# Reading an Interface: A Helical Minibinder on an HPt Domain

## The target and its site

The target is an HPt domain-containing protein from the bacterium *Elstera*; the sequence shown may be only one domain of it. HPt domains are small helical proteins that relay phosphoryl groups in bacterial signaling.

Target sequence: MQATALEARDQRSFGRRTLLDTNQLSELRNILSPCDLRKLIGDVIGVVQQCTRAIRSTRGRATADTLRNAYDLYGTAASFGLMPLASAAERVVSTAKTGDGPQPLSVQARELVSVGETTVEALLVWIDQAAPEKAA

The site lies almost entirely on helices, with L32 in a loop. It mixes greasy residues (L28, I31, L40, V44, V47, F80, V93) with acidic ones (E27, D36, D43, D72, E90), and Y71 and Y74 add aromatic surface. A partner therefore meets both oily patches and negative charge.

The binder is an 88-residue minibinder.

Starting binder sequence: SFVEEVRRGVREFIELKRAGDPRADALLESLIAAAKRRIDAGEPGQFRLYDIYKTLKQGRKISKSVDWSDPARVEAVAAAADRLLAQA

Predicted complex (target, then binder):
């Protein structure tokens, strides 16, 4: 099996499951109607997009905006089971606060934005399957 | 601990909502405010505090959409809250 190309394809499909704790997200289906679930996930997507845009605008600098938006991303991601996003946000916070880290802040900030964008795509796929816009 | 206080408070919130008691909302707001105060005070464990704070604010939003007259929905809320607030 050609690992590189197949892994990229599998990681896209598999990465959506890895990016999302679908068991945790599926519990929301036991609480909310499909309509309300779509609204909630839409709000989560909006927060992620707003925070990643703000972090991109800091251009890898350790500003108050960097910290605030990375903390907000962390809390939102952790509360919805978006653990790769939470981990990327945690790394940005830690590096921004200490000035030290395994990679430059600018690299970690770009990774955080990239994971955020991929997580949004995964949420859009998940919500279309979990709460189809047309009621069954 | 603060986590245990929050867990107890959320269980009480769910019981008040199930009973239709209008004091439920004030209780939830007090828990949110408590998490915010600890964040603003710079208390240790900021990642955990932000997790709790966002979980509670999300719970406030979700609670507006829950059918509290449906026992299965209430049980699902309680189970989800327990998992989200469990110490990792």
């Amino acid at each position: 099996m050609q690992a590189t190309a197949l892994e990229a394809r599998d990681q896209r499909s598999f990465g959506r499951r890895t990016l999302l704790d679908t068991n945790q997200l599926s519990e929301l289906r036991n609480i909310l109607s499909p309509c309300d679930l779509r609204k909630l996930i839409g709000d989560v997507i909006g927060v992620v997009q707003q925070c990643t845009r703000a972090i991109r605008s800091t251009r890898g600098r350790a500003t108050a905006d960097t910290l605030r938006n990375a903390y907000d991303l962390y809390g939102t991601a952790a509360s919805f089971g978006l653990m790769p996003l939470a981990s990327a946000a945690e790394r940005v916070v830690s590096t921004a606060k200490t000035g030290d880290g395994p990679q430059p802040l600018s690299v970690q900030a770009r990774e955080l934005v990239s994971v955020g964008e991929t997580t949004v795509e995964a949420l859009l796929v998940w919500i279309d399957q979990a709460a189809p816009e047309k009621a069954a | 601990s603060f986590v245990e206080e929050v867990r107890r408070g959320v269980r009480e919130f769910i019981e008040l909502k199930r009973a239709g008691d209008p004091r439920a909302d004030a209780l939830l707001e007090s828990l949110i405010a408590a998490a915010k105060r600890r964040i603003d005070a710079g208390e240790p464990g900021q990642f955990r505090l932000y997790d709790i704070y966002k979980t509670l604010k999300q719970g406030r939003k979700i609670s507006k959409s829950v059918d509290w007259s449906d026992p299965a929905r209430v049980e699902a809320v309680a189970a989800a809250a327990d998992r989200l607030l469990a110490q990792a």

It met the target mainly through helices 3 and 4. On helix 3, Q46, F47 and Y50 lay against target Y71, K54 paired with D72, Q58 covered F80, and K61 paired with D43. On helix 4, R73, A76 and V77 covered N30 and I31, while R83 paired with E27.

Every structure and every binding effect described here was computed; none was measured at the bench. Each mutant was compared with the current lead, the best design up to that point.

## Helix 3 against Y71, Y74 and V93

The first mutant carried Y to N at position 50 and V to T at position 66. Binder Y50, on helix 3, rested on target Y71; V66, in the loop before helix 4, only grazed I31. The pair was predicted to destabilize the complex strongly, so the starting design remained the current lead. N50 still touched Y71 and T66 still grazed I31, but A76 lost its contact with N30. One plausible reason is that a small polar side chain covers an aromatic neighbor less well than a tyrosine ring does, though the two mutations were not separated.

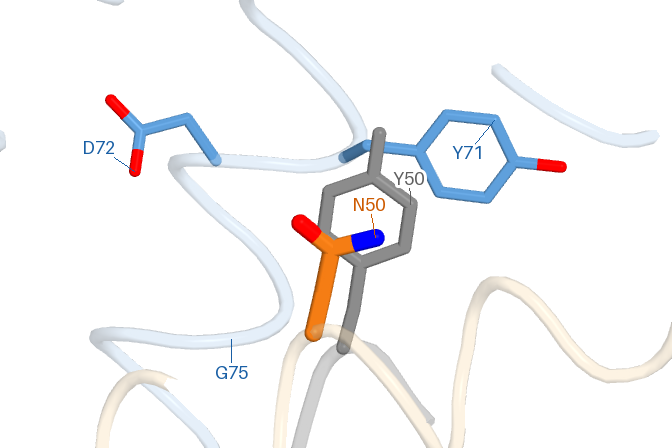
Y to N at position 50, with the old side chain in gray, the new one in orange and target residues Y71, D72 and G75 in blue. Each close-up shows one of several predicted models, with close polar atoms joined by dashes; some don't hold up in repeat predictions, and the text doesn't count them.

The next mutant combined F to A at position 47 with K to E at position 61, both on helix 3. F47 sat among target Y71, Y74, E90 and V93, and K61 formed a salt bridge with D43. Together the mutations were predicted to destabilize the complex strongly, and the lead did not change. The model gave no trustworthy placement for this mutant, so its new contacts cannot be read. Losing a large aromatic side chain and reversing a charge opposite D43 could each plausibly hurt; the pair does not say which mattered more.

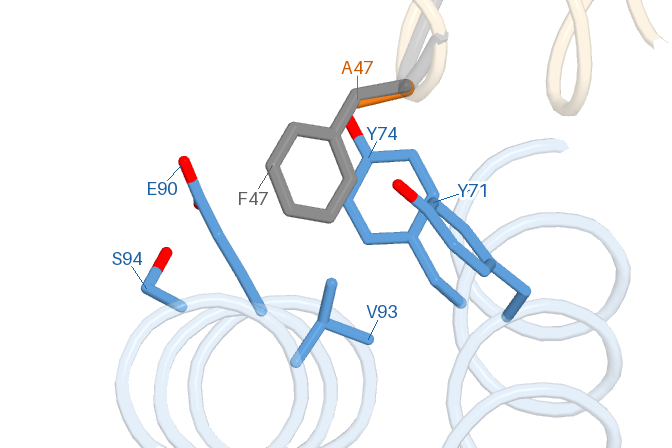
F to A at position 47, laid onto the earlier design's pose, with target residues Y71, Y74, E90, V93 and S94.

## The middle of helix 3, near D72 and G75

Two more helix 3 positions changed together: R to A at position 48 and K to E at position 54. R48 had no lasting contact with the target. K54 packed on D72 and G75 and formed a salt bridge with D72. This mutant was predicted to stabilize the complex, and it became the current lead. A48 still made no lasting contact, while E54 kept G75 but placed its negative charge near that of D72. The contacts do not explain the gain; if anything, the lost salt bridge argues against it.

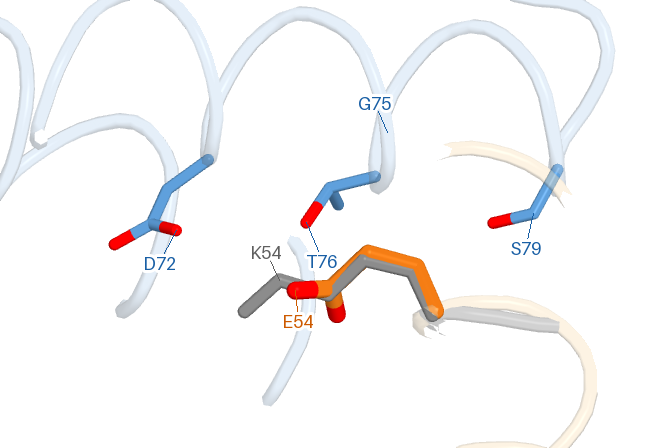
K to E at position 54, with target residues D72, G75, T76 and S79.

The new lead was then given E to L at position 54 and V to T at position 66. E54 touched G75 with its charge near D72, and V66 grazed I31. The complex was predicted to be strongly destabilized by the pair, which was set aside. L54 packed on both D72 and G75, T66 still grazed I31, and L84 on helix 4 lost its contact with Q24. Removing the like charge might have been expected to help, so these contacts leave the result largely unexplained.

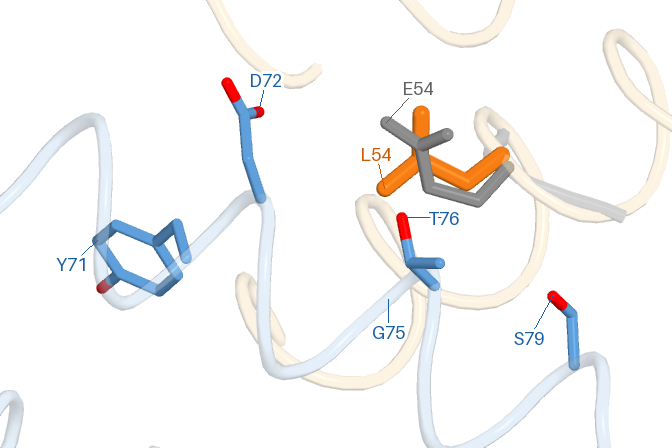
E to L at position 54, with target residues Y71, D72, G75, T76 and S79.

Another mutant paired F to W at position 47 with I to S at position 62. F47 still filled the space among Y71, Y74, E90 and V93, while I62, further along helix 3, packed on L32 and L40. A strong destabilization was predicted for the complex, and the lead stayed in place. Again the model offered no dependable pose. Serine is small and polar, a poor substitute for isoleucine beside two leucines, but the larger ring at position 47 could equally have contributed.

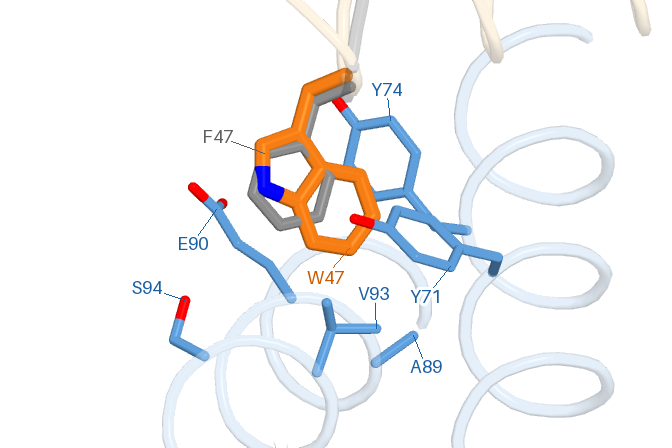
F to W at position 47, laid onto the earlier design's pose, with target residues Y71, Y74, A89, E90, V93 and S94.

Position 54 changed again, this time E to Y, together with R to E at position 83 on helix 4. E54 touched G75 near the charge of D72; R83 packed on Q24 and E27 and formed a salt bridge with E27. The mutant was predicted to leave the complex about as stable as before, so the lead was kept. Y54 hydrogen-bonded to D72 and packed on D72, G75 and T76, whereas E83 set a negative charge near E27. Gains at one position may have offset losses at the other.

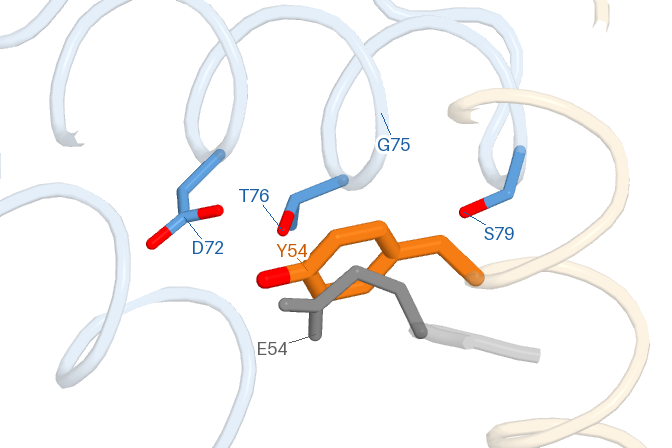
E to Y at position 54, with target residues D72, G75, T76 and S79.

## Along helix 3 toward S79 and F80

Here the mutations were Y to E at position 50 and Q to R at position 58. Y50 lay on Y71, and Q58 packed on F80. The mutant was predicted to destabilize the complex, and it was not carried forward. E50 still touched Y71 but brought a negative charge near D72, while R58 still packed on F80. Repulsion between like charges is a reasonable suspect, although the arginine may also have played a part.

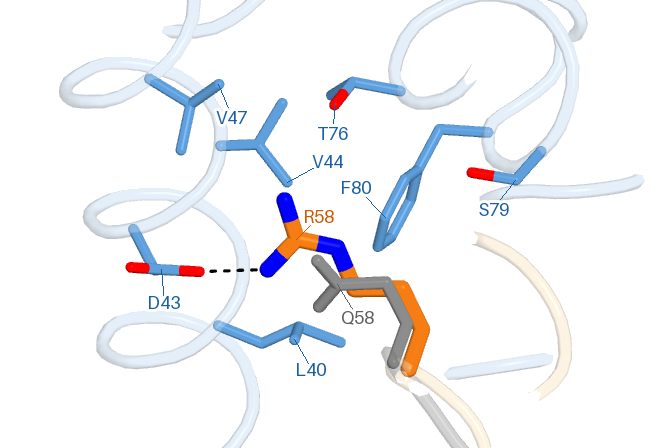
Q to R at position 58, with target residues L40, D43, V44, V47, T76, S79 and F80.

The following mutant joined S to F at position 65, near the end of helix 3, with R to T at position 83 on helix 4. S65 packed on D36; R83 held E27 through a salt bridge and also touched Q24. The prediction was a strongly destabilized complex, leaving the lead as it was. F65 gained contact with L32 while keeping D36, but T83 had no lasting contact. The loss of the charge pairing with E27 may have contributed, but the pair cannot show how much.

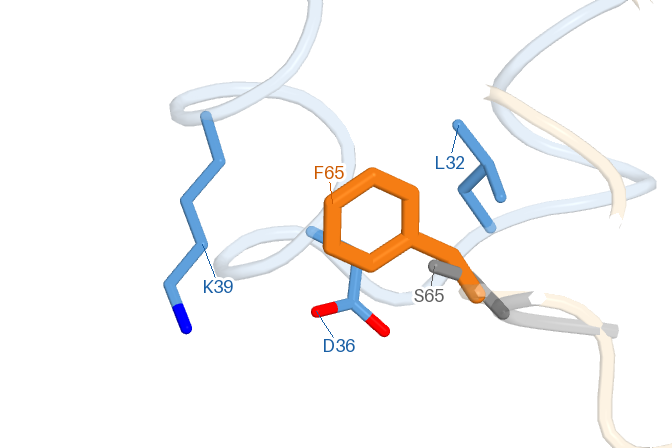
S to F at position 65, with target residues L32, D36 and K39.

A single mutation, T to Q at position 55, came next. T55, on helix 3, only brushed S79. The longer side chain was predicted to destabilize the complex, so threonine stayed. Q55 actually packed on S79 more fully, which means that the contacts do not account for the loss. Because nothing else changed, the effect does belong to this position.

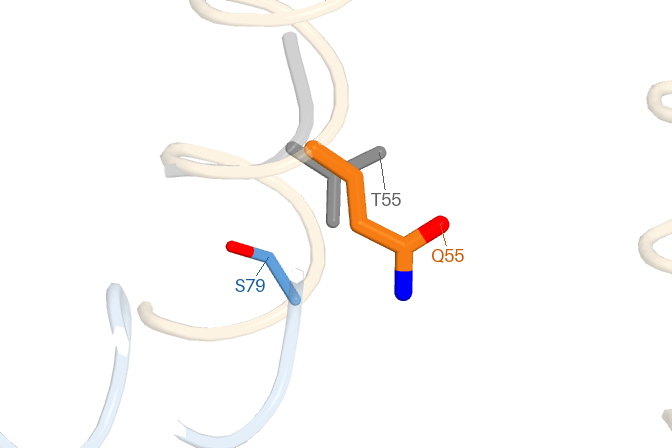
T to Q at position 55, with target residue S79.

Position 58 was then changed from Q to N, alongside V to G at position 66. Q58 packed on F80, and V66 grazed I31 from the loop. This pair was predicted to destabilize the complex strongly and was dropped. N58 still packed on F80, G66 made no lasting contact, and A76 lost N30. Both new side chains are smaller than the old ones, so reduced coverage is a possible cause, with the share of each unknown.

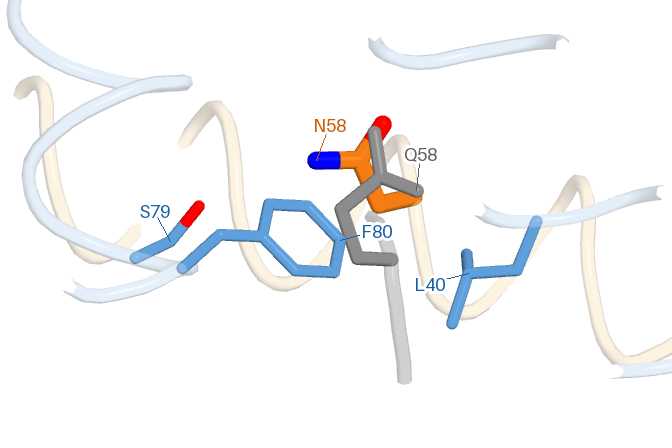
Q to N at position 58, with target residues L40, S79 and F80.

## Position 58 and the upper face of helix 4

Two positions on different helices changed at once: Q to V at position 58 and A to Y at position 80. Q58 packed on F80, and A80, on helix 4, just touched E27 and I31. The mutant was predicted to stabilize the complex and became the current lead. V58 kept F80, Y80 packed on E27, L28 and I31, and T55 now hydrogen-bonded to S79 through both its backbone and its side chain. The larger aromatic at position 80 probably helped by covering more greasy surface, but credit cannot be divided between the two mutations.

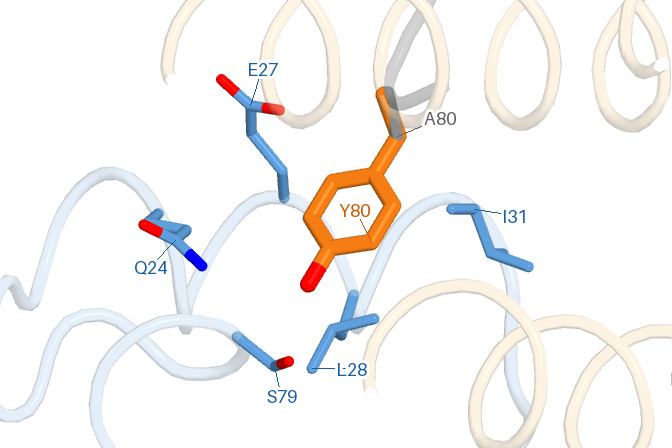
A to Y at position 80, with target residues Q24, E27, L28, I31 and S79.

From this lead, V to W at position 58 was tested alone. V58 touched only F80. Tryptophan was predicted to stabilize the complex further, and this mutant took over as the current lead. W58 packed on L40, D43, V44, V47, T76 and F80, and hydrogen-bonded to T76. The likely reason is size: a broad aromatic side chain can cover a mostly greasy patch that valine leaves exposed.

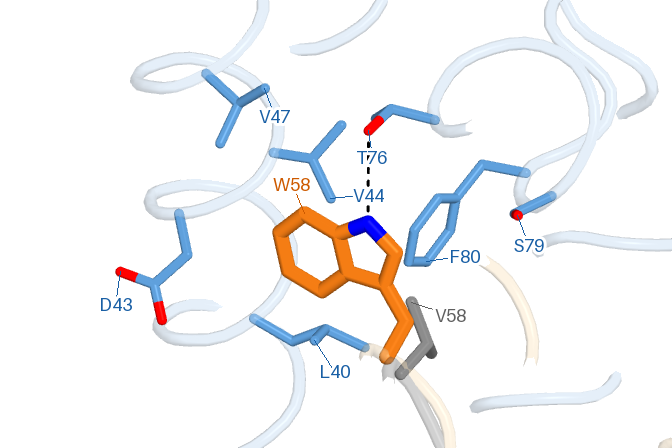
V to W at position 58, with target residues L40, D43, V44, V47, T76, S79 and F80.

## The loop and helix 4, beside N30 and I31

At position 66 in the loop, V was changed to L, with no other mutation. V66 grazed I31. Stability was predicted to be essentially unchanged, and the lead was retained. L66 packed more firmly on I31, while the side chain of R73 moved its hydrogen bond from the backbone of N30 to that of I31 and stopped packing on N30. The added greasy contact may have been balanced by that rearrangement.

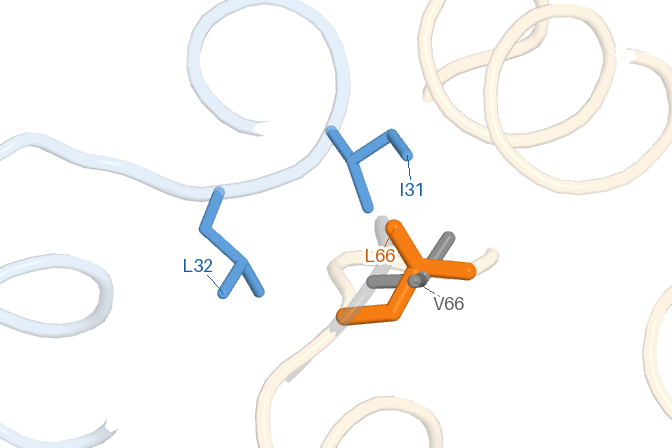
V to L at position 66, with target residues I31 and L32.

Y to F at position 50 was next combined with R to Q at position 73. Y50 rested on Y71; R73, on helix 4, hydrogen-bonded to the backbones of R29 and N30 and packed on N30 and I31. Little change in stability was predicted for the complex, and the lead stood. F50 kept Y71, while Q73 only grazed N30 and I31. Phenylalanine preserves the aromatic ring, which may be why that side of the change was tolerated.

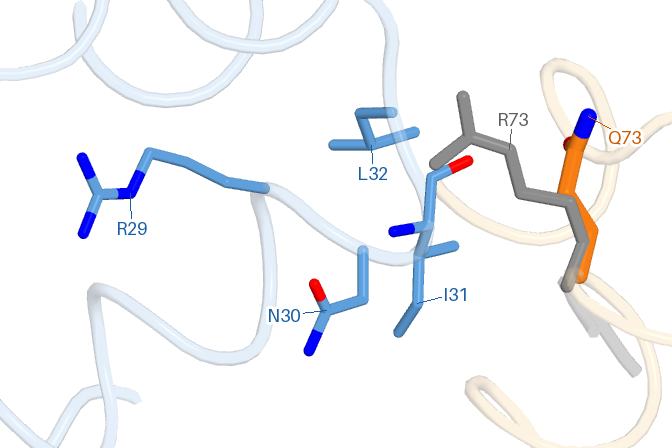
R to Q at position 73, with target residues R29, N30, I31 and L32.

## Both helices against the greasy patches

This mutant changed W to R at position 58 and Y to L at position 80. W58 covered the patch from L40 to F80 and hydrogen-bonded to T76; Y80 packed on E27, L28 and I31. The two mutations were predicted to destabilize the complex strongly, and neither was kept. R58 retained only F80, L80 lost L28, and the hydrogen bonds from T55 to S79 disappeared. New contacts from S65 to D36 and from Q87 to the backbone of A78 did not make up for this. The loss of two large aromatic side chains is a likely cause, taken together.

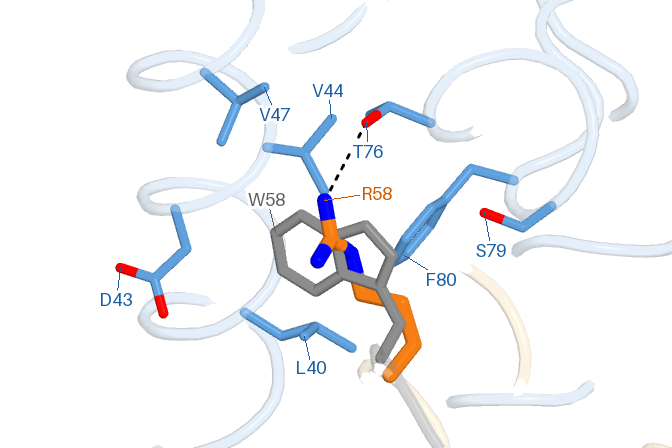
W to R at position 58, with target residues L40, D43, V44, V47, T76, S79 and F80.

D to H at position 51 and L to K at position 84 were tried as a pair. D51, on helix 3, packed on A78, and L84, near the end of helix 4, packed on Q24. The complex was predicted to be neither stabilized nor destabilized appreciably, so the lead was unchanged. H51 still touched A78. K84 hydrogen-bonded to Q24 and to the backbone of S79, and packed on S79. These extra polar contacts brought no predicted benefit, perhaps because they replaced a greasy side chain's contact.

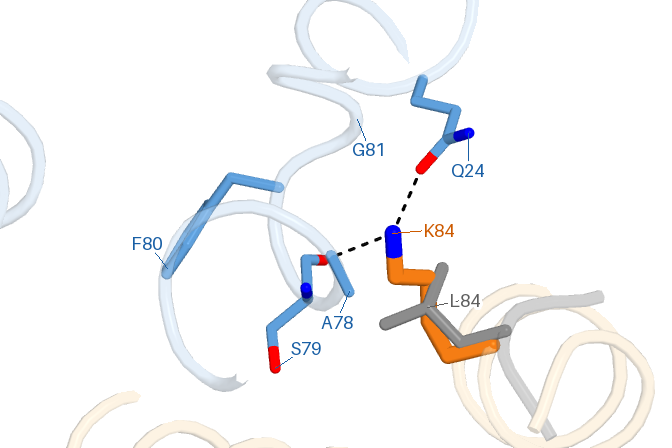
L to K at position 84, with target residues Q24, A78, S79, F80 and G81.

Finally, W to L was tested alone at position 58, where tryptophan spanned L40, D43, V44, V47, T76 and F80. Leucine was predicted to destabilize the complex, and tryptophan stayed. L58 reached only L40 and F80 and lost the hydrogen bond to T76. K61 gained contact with L40 and S65 a hydrogen bond to D36, while I62 lost L40. Leucine is greasy but smaller and not aromatic, which fits its narrower coverage.

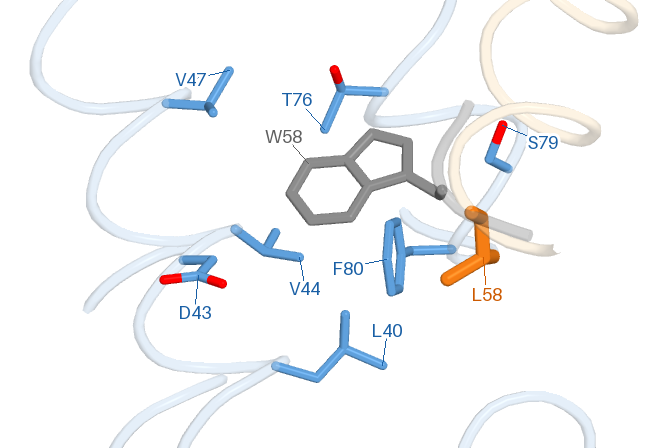
W to L at position 58, with target residues L40, D43, V44, V47, T76, S79 and F80.

## The best design

The best design was the lead carrying A48, E54, W58 and Y80. Relative to the starting binder, it was predicted to stabilize the complex by a large margin, with a confidently modelled interface.

Best binder sequence: SFVEEVRRGVREFIELKRAGDPRADALLESLIAAAKRRIDAGEPGQFALYDIYETLKWGRKISKSVDWSDPARVEAVAAYADRLLAQA

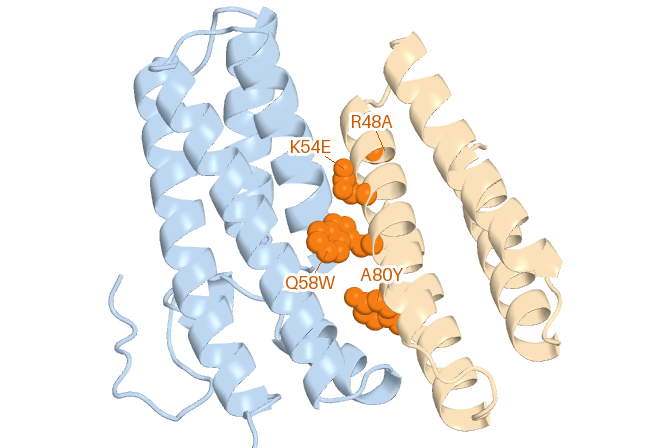
The whole complex, with the target in pale blue, the binder in pale orange and the side chains that differ from the start as orange spheres.

## What this target wants from a binder

The clearest lesson concerns position 58. The predictions favor a large aromatic side chain facing L40, V44, V47, T76 and F80: tryptophan beat both valine and leucine in single changes. Arginine and asparagine appeared there only in pairs that fared worse.

Across from Y71, the predictions favor an aromatic at position 50. Phenylalanine was tolerated, whereas asparagine and glutamate occurred in losing pairs. F47 is best kept, since alanine and tryptophan both came with strong predicted losses, though never alone. On helix 4, tyrosine at position 80 suits E27, L28 and I31, with its share of the credit unresolved.

Smaller positions matter too. Threonine at 55 is favored over glutamine beside S79. At 66, valine and leucine looked equivalent, while threonine and glycine appeared only in poor pairs. Keeping I62 near L40 and K61 opposite D43 is prudent, but neither was tested alone.

Charge needs a careful reading. Glutamate at 54 was part of an improvement despite sitting near D72, and reversing R83 opposite E27 was tolerated alongside tyrosine at 54. A salt bridge in the model is thus no guarantee of a predicted gain. What the predictions most favor avoiding is the loss of broad aromatic coverage over the target's greasy patches.